Biochemist: This site on an acyl carrier protein from an unclassified Streptomyces mixes exposed hydrophobic side chains with glutamates and arginines, mostly on helices. How does a nanobody cover the greasy parts without leaving buried charges unpaired?

The target is: MDTIDPTDSLAVVAAAIAGEVEIATAELDLDCPIRSIPGLESVKLLRAIAEIERVRSVAIPDDFLFEAETARELAGLIEGLPKESS

The starting nanobody is: QVQLVESGGGLVQPGGRLRLSCAASGFTFGSIVIQWYRQSPGTERELVAAILVRYGIPDYGDSVKGRFTISRDNAKTTVYLEMNSLKPEDTATYYCSAFDDSEDYWGRGTQVTVSS

In silico complex, binder last:
């Protein structure tokens, strides 16, 4: 599987964040603090969260933004969320 | 059809207050970000405040932090910007923007003028 799977929480999180800072998804450091990602100002993080919610069909609790330090940790928390009913 | 309509601008004295409204229609109020930007002639557009509507999570530009408050009323599909302790440098056209479904939408803007 060489393409981004929209049900893969890590791939979706990485793509949403990388898109906001305009780098290739493969260049995003998944293990550095989200706050240290160059160009990821807080409004861009809010925008990435909205995109992740749309693609994964989940509602991301705001406490996840405080619990997760890295994109990998955030993806792990999101993976456990139930899908929203449409 | 997606629409954003700003209101509440006007002329106010320094130290005064105003409340701007952004009425959003055609959006599903949920996973969207509503943003306020401002621009004075000859300057670049500056982020003032933003809110992730589902949870009411706000963000503020440094120049307005502590003076402005962004909030939402999901029942009215409206976002508010409460502006306190206004200064002449807050004079600008204020634009409401929505980020929804990976696209940005813009209102027409409302003028705020802070002058004696």
């Amino acid at each position: 599987m060489d393409t981004i799977d929209p049900t893969d929480s890590l791939a979706v999180v990485a793509a949403a964040i990388a898109g906001e800072v305009e780098i290739a998804t493969a260049e995003l450091d998944l293990d550095c603090p989200i706050r240290s990602i160059p160009g990821l100002e807080s409004v861009k993080l809010l925008r990435a969260i909205a995109e992740i919610e749309r693609v994964r069909s989940v509602a991301i609790p705001d406490d996840f933004l405080f619990e997760a330090e890295t994109a990998r940790e955030l993806a792990g928390l999101i993976e456990g969320l139930p899908k929203e009913s449409s | 059809q997606v629409q954003l309509v700003e209101s509440g601008g006007g002329l106010v004295q320094p130290g005064g207050r105003l409340r701007l409204s952004c009425a959003a229609s055609g959006f599903t109020f949920g996973s969207i970000v509503i943003q306020w930007y401002r621009q004075s002639p000859g300057t670049e557009r500056e982020l003032v405040a933003a809110i992730l509507v589902r949870y009411g999570i706000p963000d503020y530009g440094d120049s307005v932090k502590g003076r402005f408050t962004i909030s939402r009323d999901n029942a009215k599909t409206t976002v508010y910007l409460e502006m306190n302790s206004l200064k002449p440098e807050d004079t600008a056209t204020y634009y409401c923007s929505a980020f929804d479904d990976s696209e940005d939408y813009w209102g027409r803007g409302t003028q705020v003028t802070v002058s004696s």

Structural biologist: Every verdict on binding here, like every structure, comes from computation rather than measurement. Numbering runs sequentially along each chain, not by an antibody scheme, and mutations are always in the binder.

Biochemist: The first trial is S102→I, in CDR3, where the serine hydrogen-bonds to target E51. What happens?

Structural biologist: Predicted affinity is lower. Isoleucine cannot make that bond, but without a reliable pose, the cause remains open.

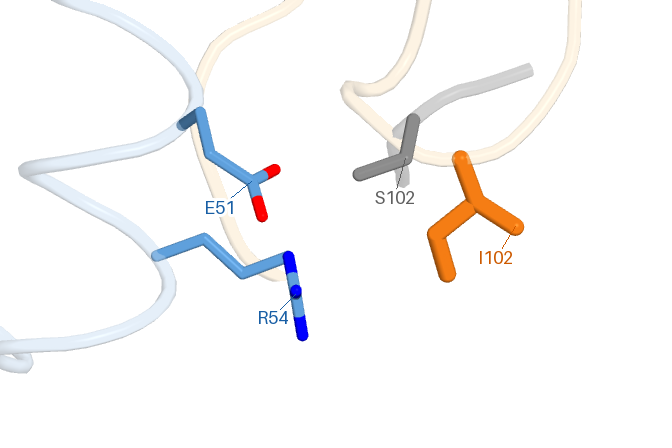
S102→I overlaid on the earlier pose, with the old side chain gray, the new one orange, and target E51 and R54 blue. In every panel, a dashed line is a polar contact in that particular model; some don't hold up in repeat predictions, and the text doesn't count them.

Biochemist: And S31→R + R54→Y? In CDR1, S31 hydrogen-bonds to target E53; in CDR2, R54 forms salt bridges with target E53 and E84.

Structural biologist: The pair is computed to be unfavorable, and its placement is uncertain. Losing the salt bridges may contribute, though neither mutation is isolated.

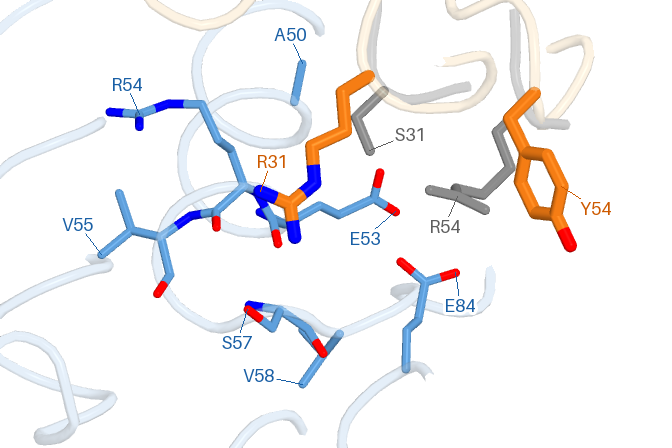
S31→R + R54→Y overlaid on the earlier pose, near target E53, R54 and E84.

Biochemist: F99 in CDR3 lies against target R47. What about F99→R?

Structural biologist: It is predicted to be very harmful. No dependable pose emerges, but replacing an aromatic ring with a positive charge beside arginine plausibly causes repulsion.

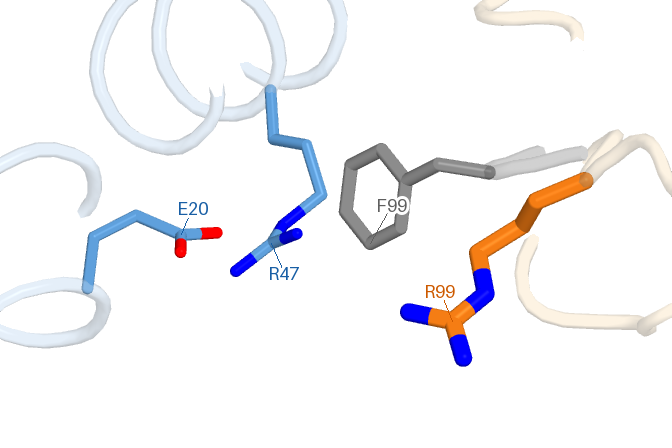
F99→R with target E20 and R47.

Biochemist: Q35→L changes a CDR1 glutamine that only grazes target V43 and R47.

Structural biologist: Predicted affinity is far lower, with no trustworthy pose. Such light contacts don't explain the loss, although a polar amide may suit the arginine's surroundings better than leucine.

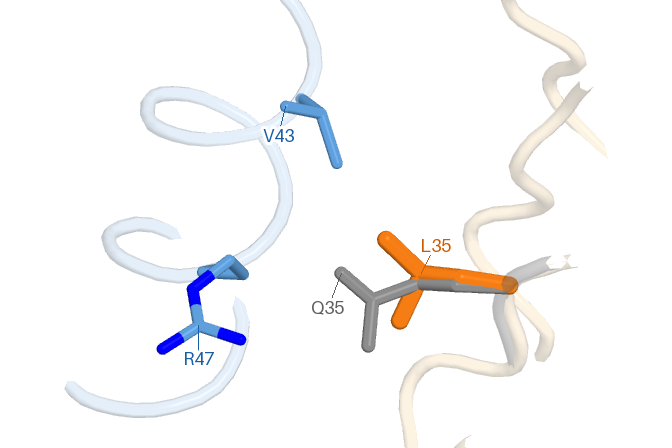
Q35→L overlaid on the earlier pose, beside target V43 and R47.

Biochemist: What does S102→E do to the serine that bonds to target E51?

Structural biologist: It is computed to be unfavorable. The geometry is unresolved, but the glutamates may repel each other.

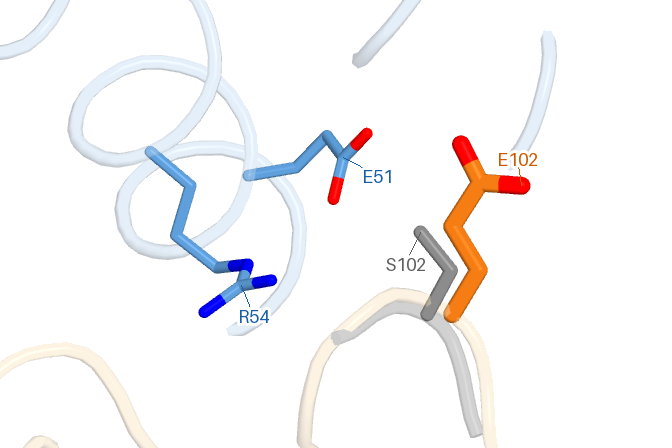
S102→E with target E51 and R54.

Biochemist: V33→A + S102→H alters that serine and a CDR1 valine resting on target L46 and R47.

Structural biologist: Together they are predicted to be very harmful, leaving the binding mode unclear. Alanine might leave a gap over target L46, but histidine could share the blame.

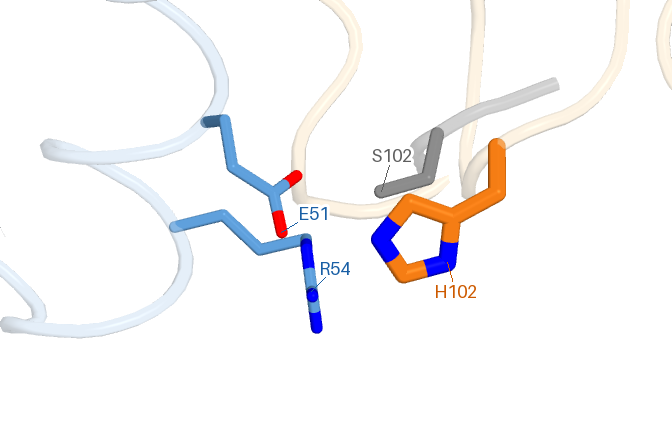
S102→H overlaid on the earlier pose, near target E51 and R54.

Biochemist: Next is A50→M + D59→L, in CDR2. The alanine touches target V43; the aspartate hydrogen-bonds to target S42 and the V43 backbone.

Structural biologist: Predicted affinity is much lower, and the complex is uncertain. Leucine cannot supply those bonds, and methionine may crowd the valine.

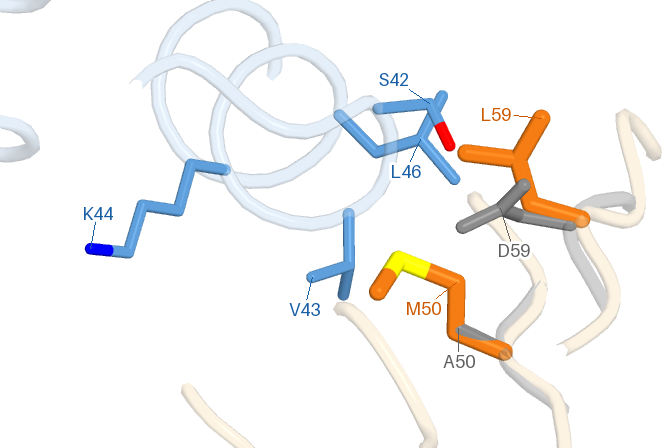
A50→M + D59→L overlaid on the earlier pose, near target S42 and V43.

Biochemist: How about R54→N + F99→W? These replace the binder's arginine pairing with target E53 and E84, and its ring on target R47.

Structural biologist: The combination is computed to be unfavorable and yields no convincing pose. Lost charge pairing or the bulkier ring could be responsible.

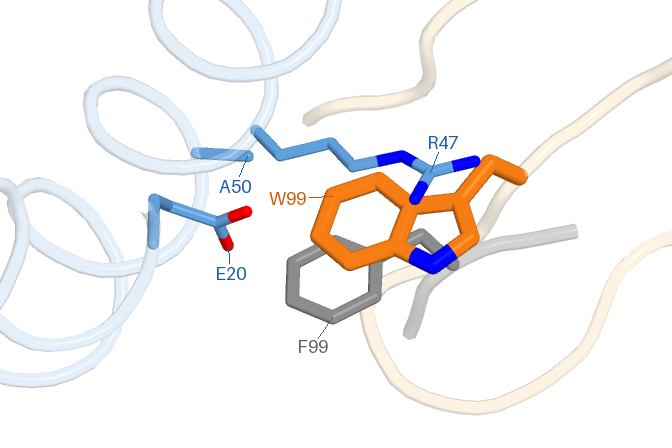
F99→W with target E20, R47 and A50.

Biochemist: In S31→D + I57→V, the serine bonds to target E53, while the CDR2 isoleucine contacts target L46 and D62.

Structural biologist: This is predicted to be harmful. With the placement in doubt, I can only suggest that aspartate repels target E53 or that valine covers less surface.

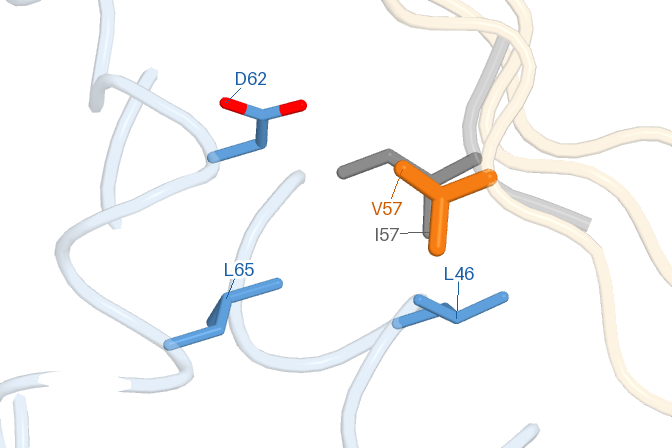
I57→V with target L46, D62 and L65.

Biochemist: And I32→S + S102→G? I32 in CDR1 has no persistent target contact, and the serine still bonds to target E51.

Structural biologist: The pair is predicted to be harmless but brings no gain, so the incumbent stays. Glycine just brushes target E51 and R54, binder S32 makes no stable contact, and binder S31 loses its bond to target E53. Those serine hydrogen bonds therefore look dispensable.

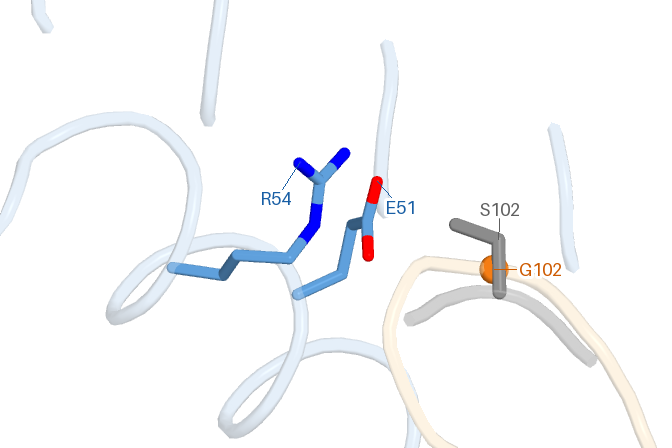
S102→G with target E51 and R54.

Biochemist: F99→Q + S102→N puts amides in place of the ring on target R47 and the hydroxyl on target E51.

Structural biologist: That is computed to be strongly unfavorable, without a credible pose. Losing the ring is a plausible cause, echoing F99→R, though asparagine may contribute.

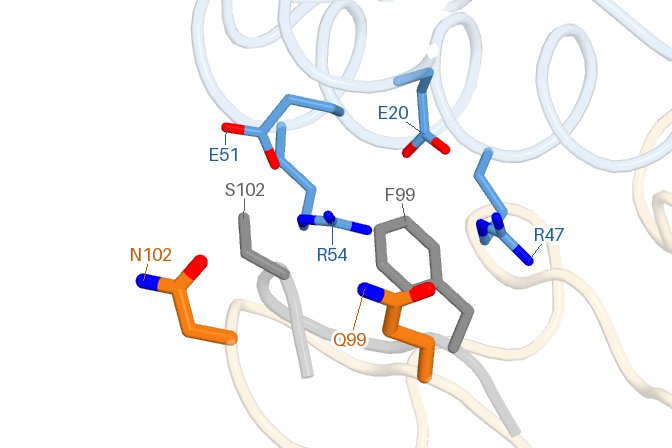
F99→Q + S102→N with target R47 and E51.

Biochemist: What of D101→A + S102→I? In CDR3, D101 forms a salt bridge with target R54, next to the serine's bond to target E51.

Structural biologist: Predicted affinity is higher, and this becomes the incumbent. Alanine sits against target A50 and R54, and isoleucine against target R54. Binder S31 also gains contact with target A50, and binder F99 with target E51. Since S102→I alone is predicted to hurt, D101→A makes the difference here, perhaps by removing a charge near target E51.

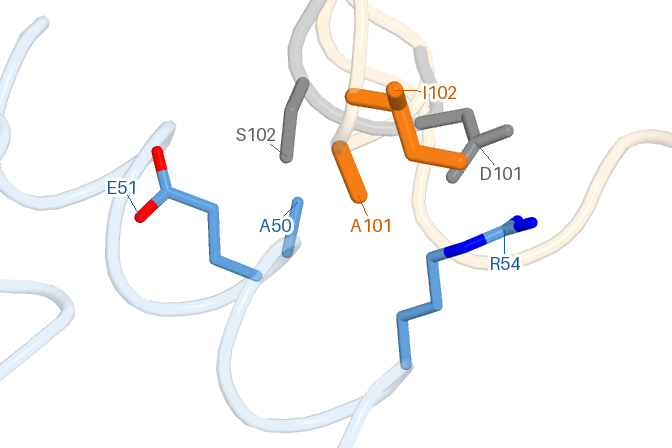
D101→A + S102→I with target A50, E51 and R54.

Biochemist: From there comes Y55→I + F99→K. The CDR2 tyrosine touches target I60, and the phenylalanine now touches target R47 and E51.

Structural biologist: The pair is predicted to be very harmful, and no reliable arrangement appears. Lysine beside target R47 could be repulsive, but the tyrosine's share is unknown.

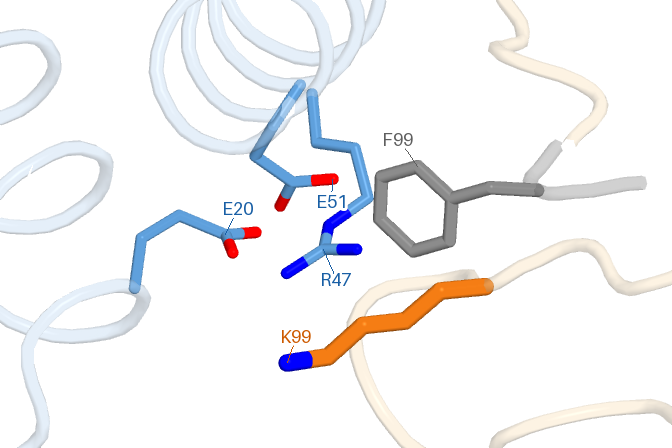
F99→K with target E20, R47 and E51.

Biochemist: S31→Y enlarges the serine that touches target A50 and bonds to target E53. How does it fare?

Structural biologist: Predicted affinity is lower. Tyrosine lies against target E53 and R54 and hydrogen-bonds to target E84, so the contacts don't readily explain it. A small residue may simply fit better.

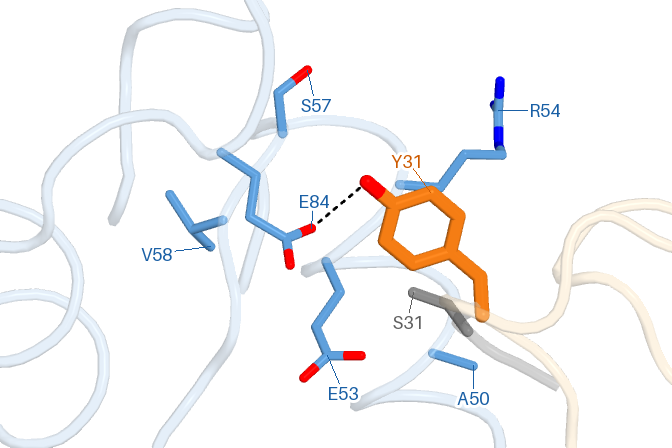
S31→Y with target E53, R54 and E84.

Biochemist: And Y55→H, at the tyrosine resting on target I60?

Structural biologist: It is computed to be strongly favorable and joins the incumbent. Histidine hydrogen-bonds to target E53, D62 and the I60 backbone, and nestles against target E53, I60 and L65. Elsewhere, binder D100 gains a backbone hydrogen bond with target R54, while binder I57 leaves target D62. A compact ring with nitrogen donors probably suits these acidic neighbors.

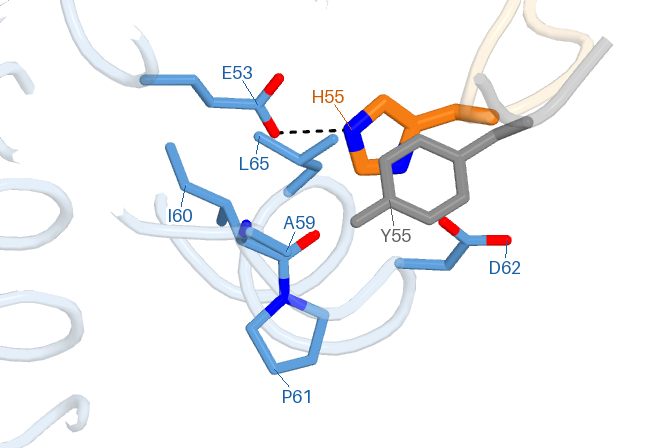
Y55→H with target E53, I60, D62 and L65.

Biochemist: G30→I adds a side chain at a CDR1 position with no lasting target contact.

Structural biologist: Predicted affinity is about unchanged, and the mutation is not kept. Isoleucine skims target E84, and binder F29 now meets target R54. The position seems peripheral.

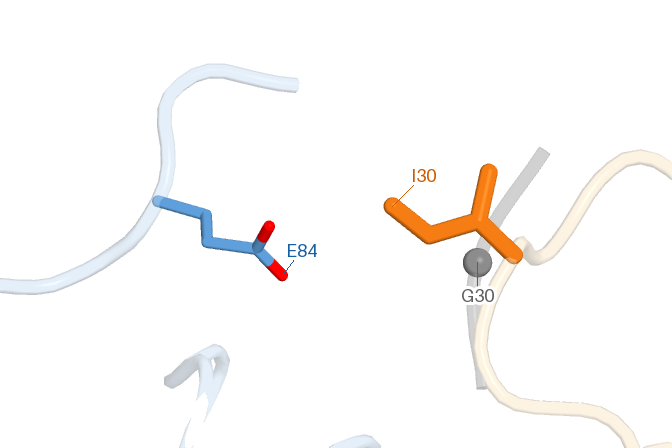
G30→I with target E84.

Biochemist: What about H55→V, replacing the histidine bonded to target E53, D62 and I60?

Structural biologist: It is predicted to be harmful. Valine merely rests on target D62, and binder R54 loses its salt bridge to target E84 while gaining a bond to the target's I60 backbone. This suggests that histidine offers polar bonding as well as smaller size.

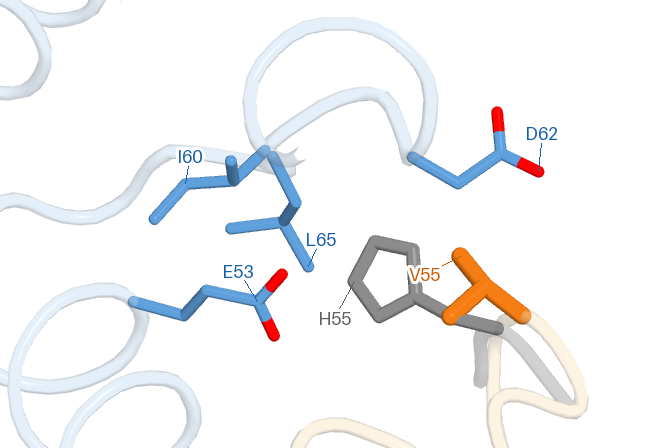
H55→V with target E53, I60 and D62.

Biochemist: Take S31→Y + A101→D. The serine contacts target A50 and E53; the alanine contacts target A50, E51 and R54.

Structural biologist: Predicted affinity is far lower. Tyrosine repeats its earlier contacts. Aspartate regains the salt bridge with target R54 but sits close to target E51, and binder I102 loses contact with target R54. The drop exceeds that for S31→Y alone, so like-charge repulsion may add a penalty, although the incumbents differ.

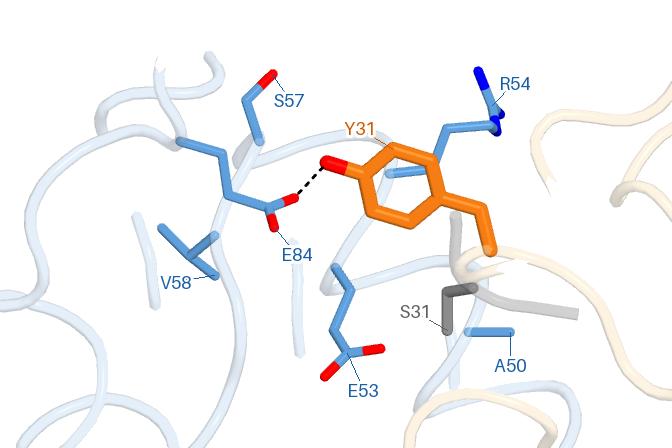
S31→Y with target A50, E53, R54 and E84.

Biochemist: And I32→S + D100→F? The isoleucine lacks a stable contact, while D100 in CDR3 has a backbone hydrogen bond with target R54.

Structural biologist: The pair is predicted to be helpful and is carried forward. Phenylalanine lies against target R54, serine grazes target A50, and binder I102 reaches target E51. Binder H55 loses its packing against target I60 and L65, as does binder Q35 against target V43. An aromatic face on arginine could explain the gain, but neither mutation is tested alone.

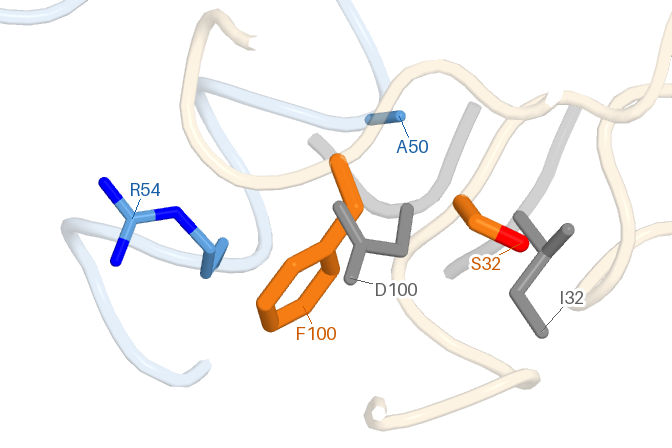
I32→S + D100→F with target A50 and R54.

Biochemist: Which design comes out best overall?

Structural biologist: The one carrying I32→S + Y55→H + D100→F + D101→A + S102→I. Its predicted affinity is far higher than the starting design's, and its interface is modelled with confidence.

Its sequence is: QVQLVESGGGLVQPGGRLRLSCAASGFTFGSSVIQWYRQSPGTERELVAAILVRHGIPDYGDSVKGRFTISRDNAKTTVYLEMNSLKPEDTATYYCSAFFAIEDYWGRGTQVTVSS

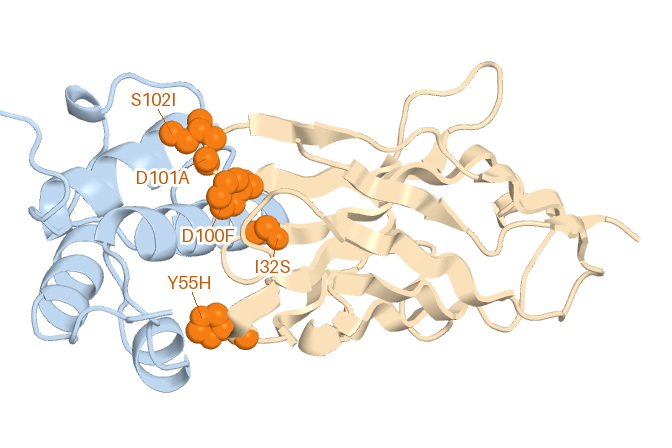
The final complex, with the target pale blue, the binder pale orange, and side chains that differ from the start as orange spheres.

Biochemist: So what does this target want from a binder?

Structural biologist: The predictions favor hydrophobic cover for target V43, L46 and I49, supplied by binder L47, V33 and L52. Polar partners surround it: binder R54 pairs with target E53 and E84, binder H55 bonds to target E53 and D62, binder D59 holds target S42 and the V43 backbone, and binder Q35 and D104 engage target R47.

In CDR3, they favor uncharged packing against charged side chains: binder F99 on target R47, binder F100 and a small A101 on target R54, and, alongside that alanine, binder I102 on target E51.

They disfavor acids at binder positions 101 and 102, even where a salt bridge is available, along with positive charge or loss of the ring at 99, tyrosine at 31, leucine at 35 and valine at 55.